Researcher: The target is hydrogenase maturation protease, with this sequence: MQKKAIVIGIGNPNFKDDGVGYKIVEQLEGLVDTVCLLNTDLKVIDVMLGYDVAVIVDGVKVGVEPGTIVEIDPFKTFDKVYASGTHSLTVFEVIRIGYQVFQEEMPKEIKIIGVEVEDIDTLDRDCSPKVKAAIPKVVEIIKEYLGLI

The starting minibinder is: SEEERQVRETKKEIKAILEKAEAILEEMEELIGEIYSPEQVAEDVITYYAIKDAYQNDNDLDDLKLLKKISERFLELLEENR

The two are predicted to dock like this:
Amino acid sequence: MQKKAIVIGIGNPNFKDDGVGYKIVEQLEGLVDTVCLLNTDLKVIDVMLGYDVAVIVDGVKVGVEPGTIVEIDPFKTFDKVYASGTHSLTVFEVIRIGYQVFQEEMPKEIKIIGVEVEDIDTLDRDCSPKVKAAIPKVVEIIKEYLGLI
Amino acid sequence: SEEERQVRETKKEIKAILEKAEAILEEMEELIGEIYSPEQVAEDVITYYAIKDAYQNDNDLDDLKLLKKISERFLELLEENR
């Protein structure tokens, strides 16, 4: 029985590097189920219900070189919470709430892929060069992970 | 409009559900260290505020119907763990 997968891109495609998740999802349309969401909010839970595997792609600001790709398995990093602002809902908290509320309806496999961003404040539909260079690499990672190549 | 009426009605329903959840959370907060761990209560409080912030800032009816479902399931969990 084949696993049902979805790829979820997070971010606003109008604000330069914040569009990186959208750009990655565009490359995967037609190969796997895809969706783009503007923010990490509770809608992320809804789009993954009923799937066996979910891949979430988002821009991150953790202080490393722009375009750096970070792969995270939330089931393996429970005790090493990915730091974000103390007053913001992180993708980890969204996933935790999803499992709290929907339990077995949530996917058994979740992979989070972050791309370090440089500029998310400029009105531009194209990513900065280093972030743009990461896009095909992330697409390859996702295709290999989901067995599409 | 009818959609605007449904938005207001759904928000009222979510508000009522969250008021019940808030009352339970206040009881749980008073019993930290006796019945409930601080970690359990902190997780539930985070969920409460996530739902509250989301419904107050969203006027899309489909989003609000989802938030109502989430709030109902959350309240059921709180009542079961009381």

Modeller: Every structure and binding effect here is a computer prediction, not a measurement.

Researcher: Take Glu43Asn + Ala50Met + Leu66Asn + Lys69Met in the binder. The old residues contact target Arg96, Leu89, Asp46 and Phe102, respectively. Would this likely compromise the binder's hold?

Modeller: Yes, the predicted hold is far weaker, and no reliable pose emerges. Four interface residues change together, so none can take the blame. The starting design remains the parent, the best so far, on which each variant is built.

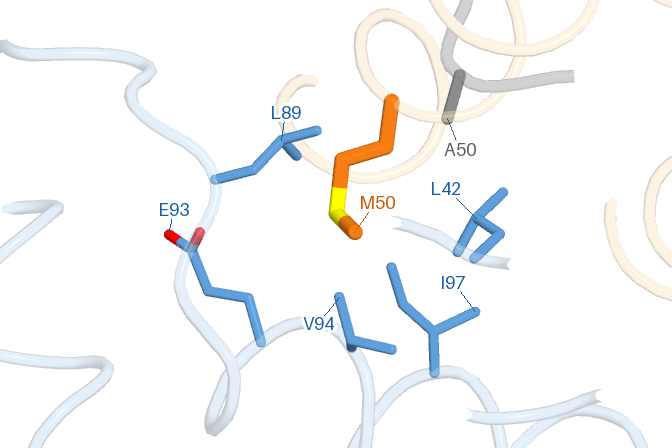
Ala50Met near target Leu42, Leu89 and Ile97, with the old side chain gray, the new one orange and target residues blue. In every panel, a dashed line is a polar contact in that particular model; only those that persist from model to model count as bonds in the text.

Researcher: Binder Ala50, in helix 2, rests against target Leu89. Is Ala50Val affinity-enhancing, affinity-reducing or affinity-neutral?

Modeller: Affinity-enhancing in the prediction, so this becomes the parent. Valine reaches target Leu42 and Ile97, although binder Leu67 loses its contact with Leu42. The two extra methyl groups probably fill hydrophobic space that alanine leaves empty.

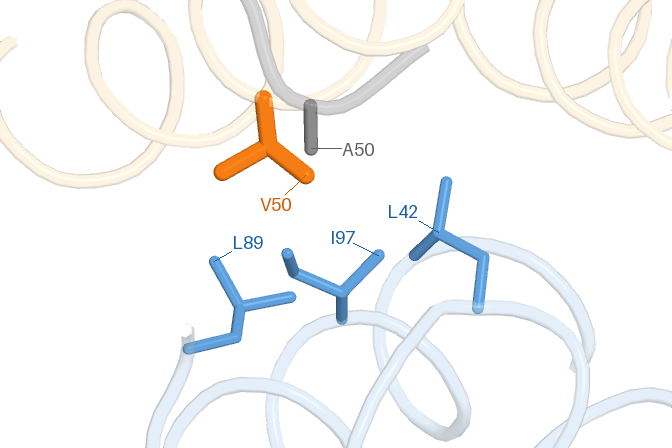
Ala50Val beside target Leu42, Leu89 and Ile97.

Researcher: Binder Phe74, in helix 3, only grazes target Gln100 and Val101. Tell me plainly whether Phe74Ser helps or harms binding.

Modeller: It harms predicted binding severely, leaving no dependable pose. Such light contacts don't explain the loss. The ring may support the binder's own helices in a way that small, polar serine cannot.

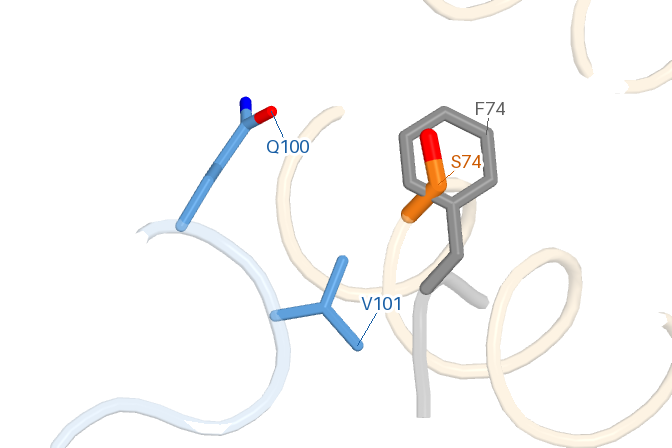
Phe74Ser beside target Gln100 and Val101.

Researcher: Binder Arg73, in helix 3, lies against target Val101 and Phe102 and forms a salt bridge with Glu105. Is Arg73Phe tolerated without loss of affinity?

Modeller: No, computed affinity falls sharply, and the binder's placement becomes uncertain. Arginine offers both a hydrocarbon stem for packing and a charged tip. Phenylalanine cannot pair with the glutamate, which probably contributes.

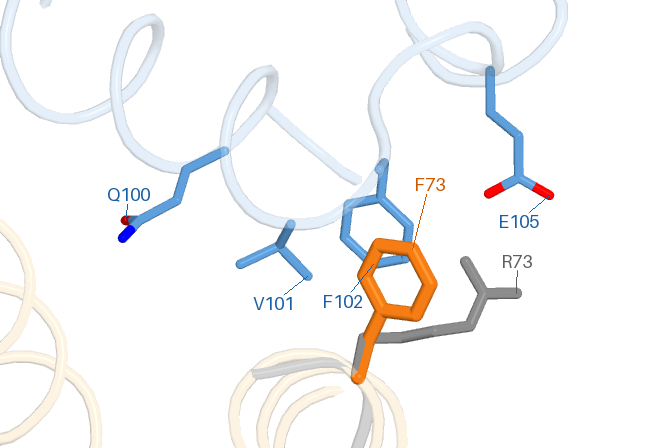
Arg73Phe laid onto the parent's pose, with target Val101, Phe102 and Glu105.

Researcher: Binder Ile70, in helix 3, meets target Leu42, Val101 and Phe102. Is the Ile70Leu variant a worse binder than the parent?

Modeller: Yes, it is predicted to bind worse. Leucine keeps target Val101 and Phe102 but trades Leu42 for Ile97. The two side chains are equal in size, so the shifted branch probably fits these particular surroundings less well.

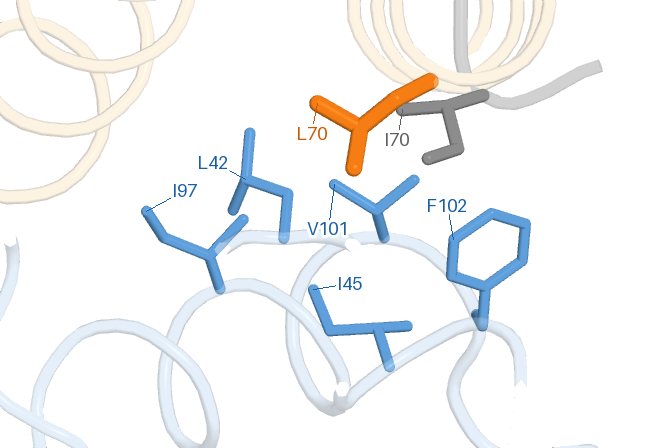
Ile70Leu among target Leu42, Ile97, Val101 and Phe102.

Researcher: Return to binder Phe74, with its faint contacts to target Gln100 and Val101. Would Phe74Met likely compromise the hold?

Modeller: Yes, the modelled hold is much weaker, with no trustworthy pose. Again the contacts don't explain it. Since both methionine and serine fail, hydrophobicity alone seems insufficient, and the ring's rigid shape may matter.

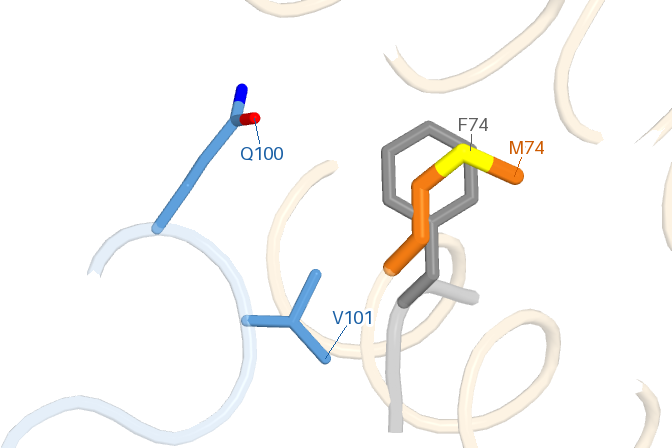
Phe74Met beside target Gln100 and Val101.

Researcher: In the parent, binder Leu66 in helix 3 touches target Lys43 and Asp46. How would you categorise Leu66Phe?

Modeller: As affinity-enhancing, by prediction, and it is carried forward. The ring keeps target Asp46, leaves Lys43 and reaches Ile45, Leu49 and Phe102, probably burying more hydrophobic surface. Binder Leu67 also regains target Leu42, while binder Leu77 shifts from target Gln100 to Val101.

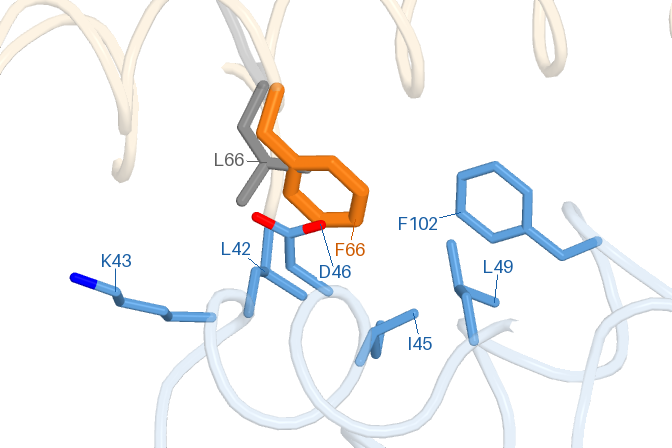
Leu66Phe among target Ile45, Asp46, Leu49 and Phe102.

Researcher: Consider Phe66Ile + Leu67Lys + Ile70Met + Arg73Lys. Between them, these helix 3 residues cover target Leu42, Ile45, Asp46, Leu49, Val101 and Phe102, and pair with Glu105. Does the combination help or harm?

Modeller: It does great harm to predicted binding, and no pose is reliable. Losing a ring, putting a charge beside target Leu42 and reshaping two other contacts could each cost something, but their effects can't be separated.

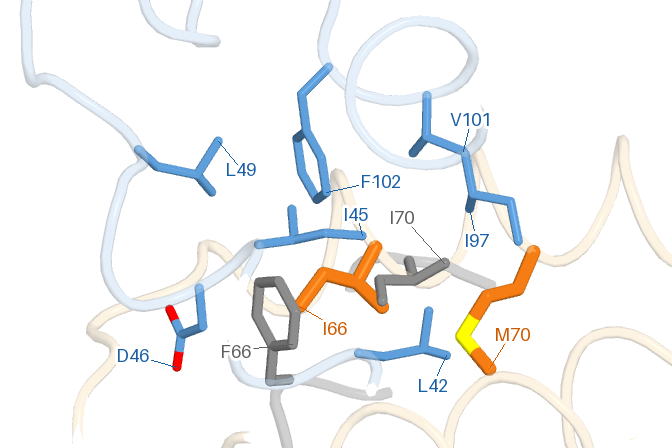
Phe66Ile + Ile70Met laid onto the parent's pose, with target Leu42, Ile45, Val101 and Phe102.

Researcher: Binder Val50 now nestles among target Leu42, Leu89 and Ile97. Is Val50Leu tolerated without loss of affinity?

Modeller: No, a large loss is predicted, with no convincing bound arrangement. Leucine reaches farther than valine and probably overfills the space. That would also fit the earlier variant containing Met50, though it had other replacements.

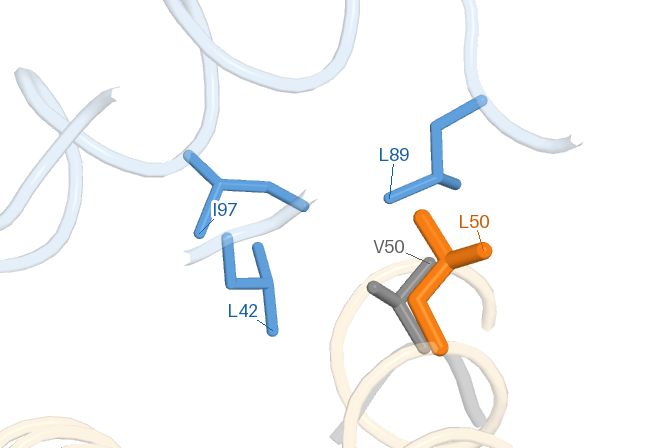
Val50Leu among target Leu42, Leu89 and Ile97.

Researcher: Binder Asp63, in helix 3, forms a salt bridge with target Lys43. Is the binder worse than the parent after Asp63Tyr?

Modeller: No, it is predicted to bind far better and becomes the parent. Tyrosine lies against target Leu42 and Lys43 and hydrogen-bonds to the Leu42 backbone, which probably outweighs the salt bridge. Nearby, binder Phe66 trades target Leu49 for Leu42, and binder Ile70 loses Leu42.

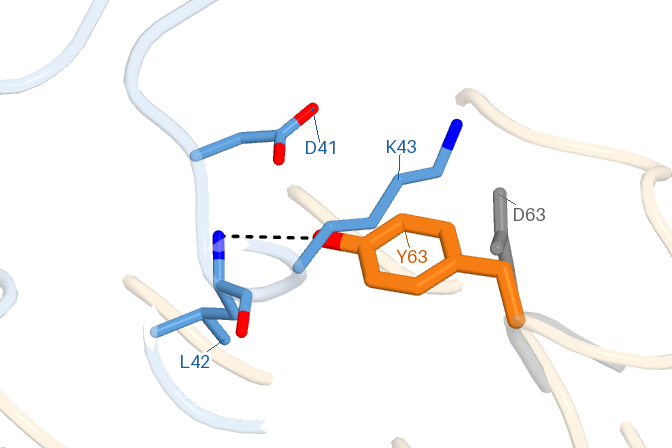
Asp63Tyr beside target Asp41, Leu42 and Lys43.

Researcher: Binder Thr47, in helix 2, hydrogen-bonds to target Arg96 and Gln100 and presses against Ile97 and Gln100. Would Thr47Ser likely compromise the hold?

Modeller: Yes, the predicted hold weakens greatly. Serine keeps both hydrogen bonds and the Ile97 contact but loses the packing against Gln100. Binder Glu43 also loses its salt bridge to target Arg96, and helix 3 contacts shift. Threonine's methyl group may help seat the whole interface.

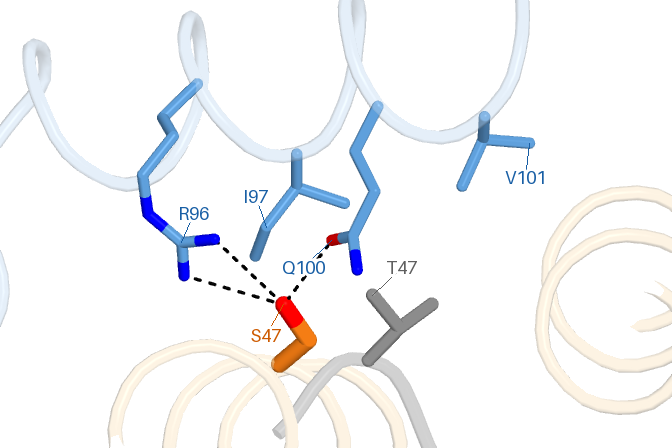
Thr47Ser beside target Arg96, Ile97 and Gln100.

Researcher: Categorise Ala16Gly + Tyr49Glu + Val50Ser + Leu77Phe. Binder Ala16 in helix 1 and Tyr49 in helix 2 make no lasting target contact. Val50 touches target Leu42, Leu89 and Ile97, and Leu77 in helix 3 touches target Val101.

Modeller: Roughly affinity-neutral as modelled, so the parent stays. Gly16 and Glu49 remain out of steady contact, and Ser50 only brushes valine's three partners. Binder Phe77 and Phe74 both meet target Gln100, which might offset lost packing, but no replacement is isolated.

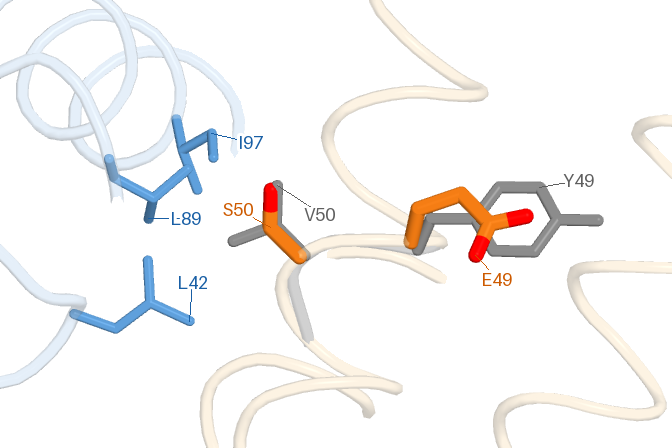
Val50Ser + Tyr49Glu with target Leu42, Leu89 and Ile97.

Researcher: Binder Ile46 in helix 2 skims target Glu93 and Arg96, and the binder's loop residue Asp58 skims target Lys43. Binder Tyr49 has no steady partner, while Ile70 meets target Val101 and Phe102. Does Ile46Phe + Tyr49Glu + Asp58Ser + Ile70Leu help or harm?

Modeller: It helps predicted binding, and all four replacements enter the parent. Phe46 settles against target Tyr82, Glu93 and Ile97, and Leu70 adds target Leu42. Glu49 just grazes target Ala83, and Ser58 makes no lasting contact. The new ring is a plausible contributor, but the credit can't be divided. Ile70Leu alone was unfavorable earlier, so either its new neighbors suit it or other gains cover its cost.

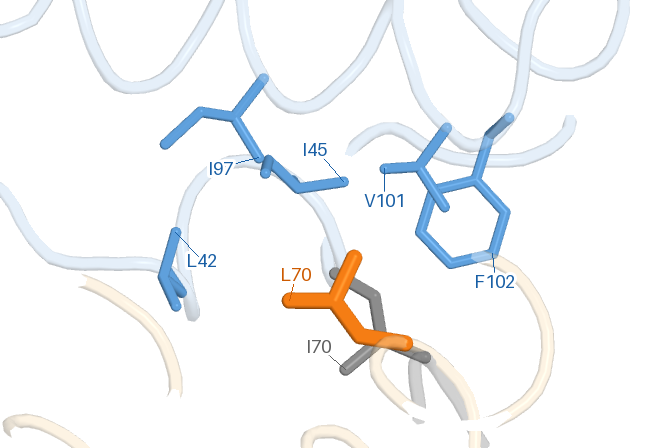
Ile70Leu among target Leu42, Val101 and Phe102.

Researcher: Binder Leu67, in helix 3, leans on target Leu42. Is Leu67Arg tolerated without loss of affinity?

Modeller: No, computed affinity drops. Arginine still touches Leu42, but binder Tyr63 loses its hydrogen bond and packing there, and binder Phe46 loses target Ile97. The long, charged side chain probably disturbs this patch more than a new salt bridge from binder Lys69 to target Glu105 repays.

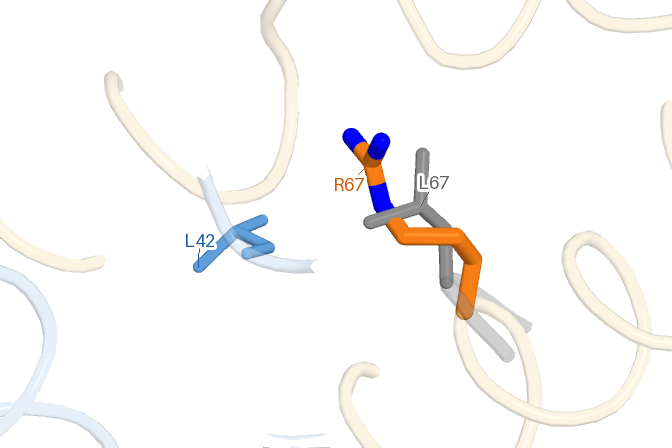
Leu67Arg beside target Leu42.

Researcher: Binder Leu70 contacts target Leu42, Val101 and Phe102. Does Leu70Phe make a worse binder than the parent?

Modeller: Yes, it is expected to bind worse. The ring keeps those partners and adds target Ile45 and Ile97, while binder Thr47 loses Ile97. It may crowd its neighbors, so touching more residues need not mean a better fit.

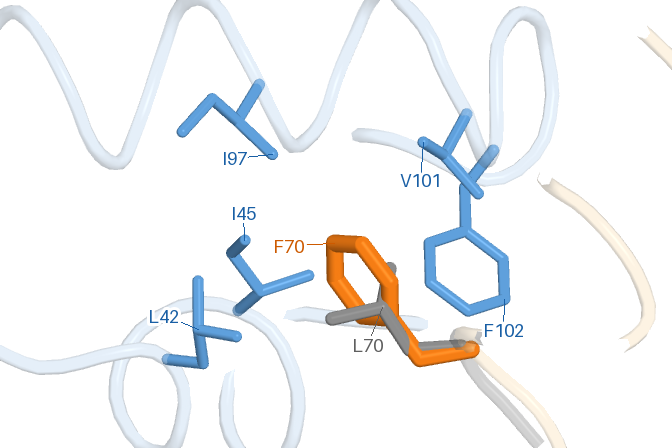
Leu70Phe among target Leu42, Ile45, Ile97, Val101 and Phe102.

Researcher: Binder Leu77 rests on target Val101. Would Leu77Val likely compromise the hold?

Modeller: Unlikely; the predicted hold stays about the same, and the parent is kept. Valine only brushes target Gln100, Val101 and Gln103, while binder Phe46 gains target Leu89. Close packing at position 77 seems to matter little.

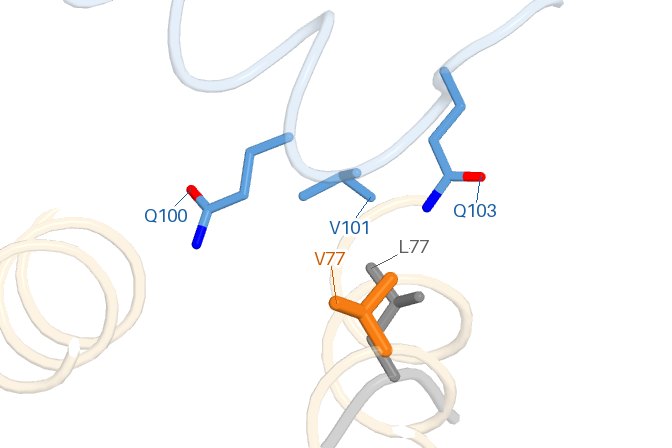
Leu77Val near target Gln100, Val101 and Gln103.

Researcher: Which design is best overall?

Modeller: The one carrying Ile46Phe + Tyr49Glu + Ala50Val + Asp58Ser + Asp63Tyr + Leu66Phe + Ile70Leu, which is predicted to bind far better than the start. Its sequence is: SEEERQVRETKKEIKAILEKAEAILEEMEELIGEIYSPEQVAEDVFTYEVIKDAYQNSNDLDYLKFLKKLSERFLELLEENR

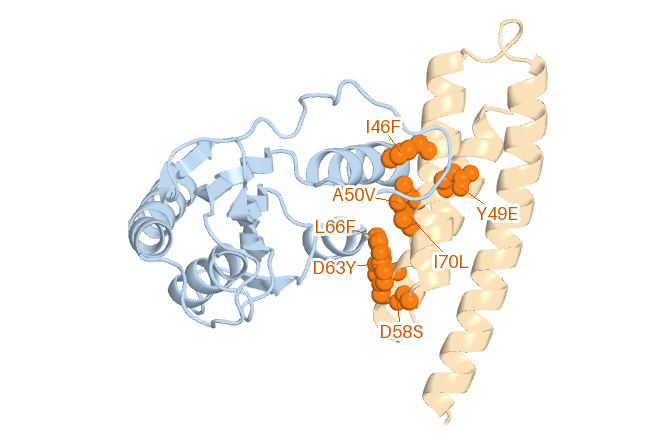
The final complex, with the target pale blue, the binder pale orange and side chains that differ from the start as orange spheres.

Researcher: What does this target want from a binder?

Modeller: The predictions favor two helices covering the hydrophobic surface around target Leu42, Ile97, Val101 and Phe102. On binder helix 2, that means threonine at 47, for both its hydroxyl and its methyl, and a compact valine at 50. Phe46 has support only as part of a combination.

On helix 3, they favor tyrosine at 63 to reach the target Leu42 backbone, phenylalanine at 66 and 74, medium aliphatic side chains at 67 and 70, and arginine at 73 to pair with target Glu105. Position 77 is more forgiving. Binder Glu43 and Asp44 add polar links to target Arg96 and Gln100, though neither is varied alone.

The predictions argue against extra bulk at 50 or 70, a positive charge at 67, trimming Thr47 to serine, and giving up the charge at 73 or the ring at 74, however slight that ring's contacts look.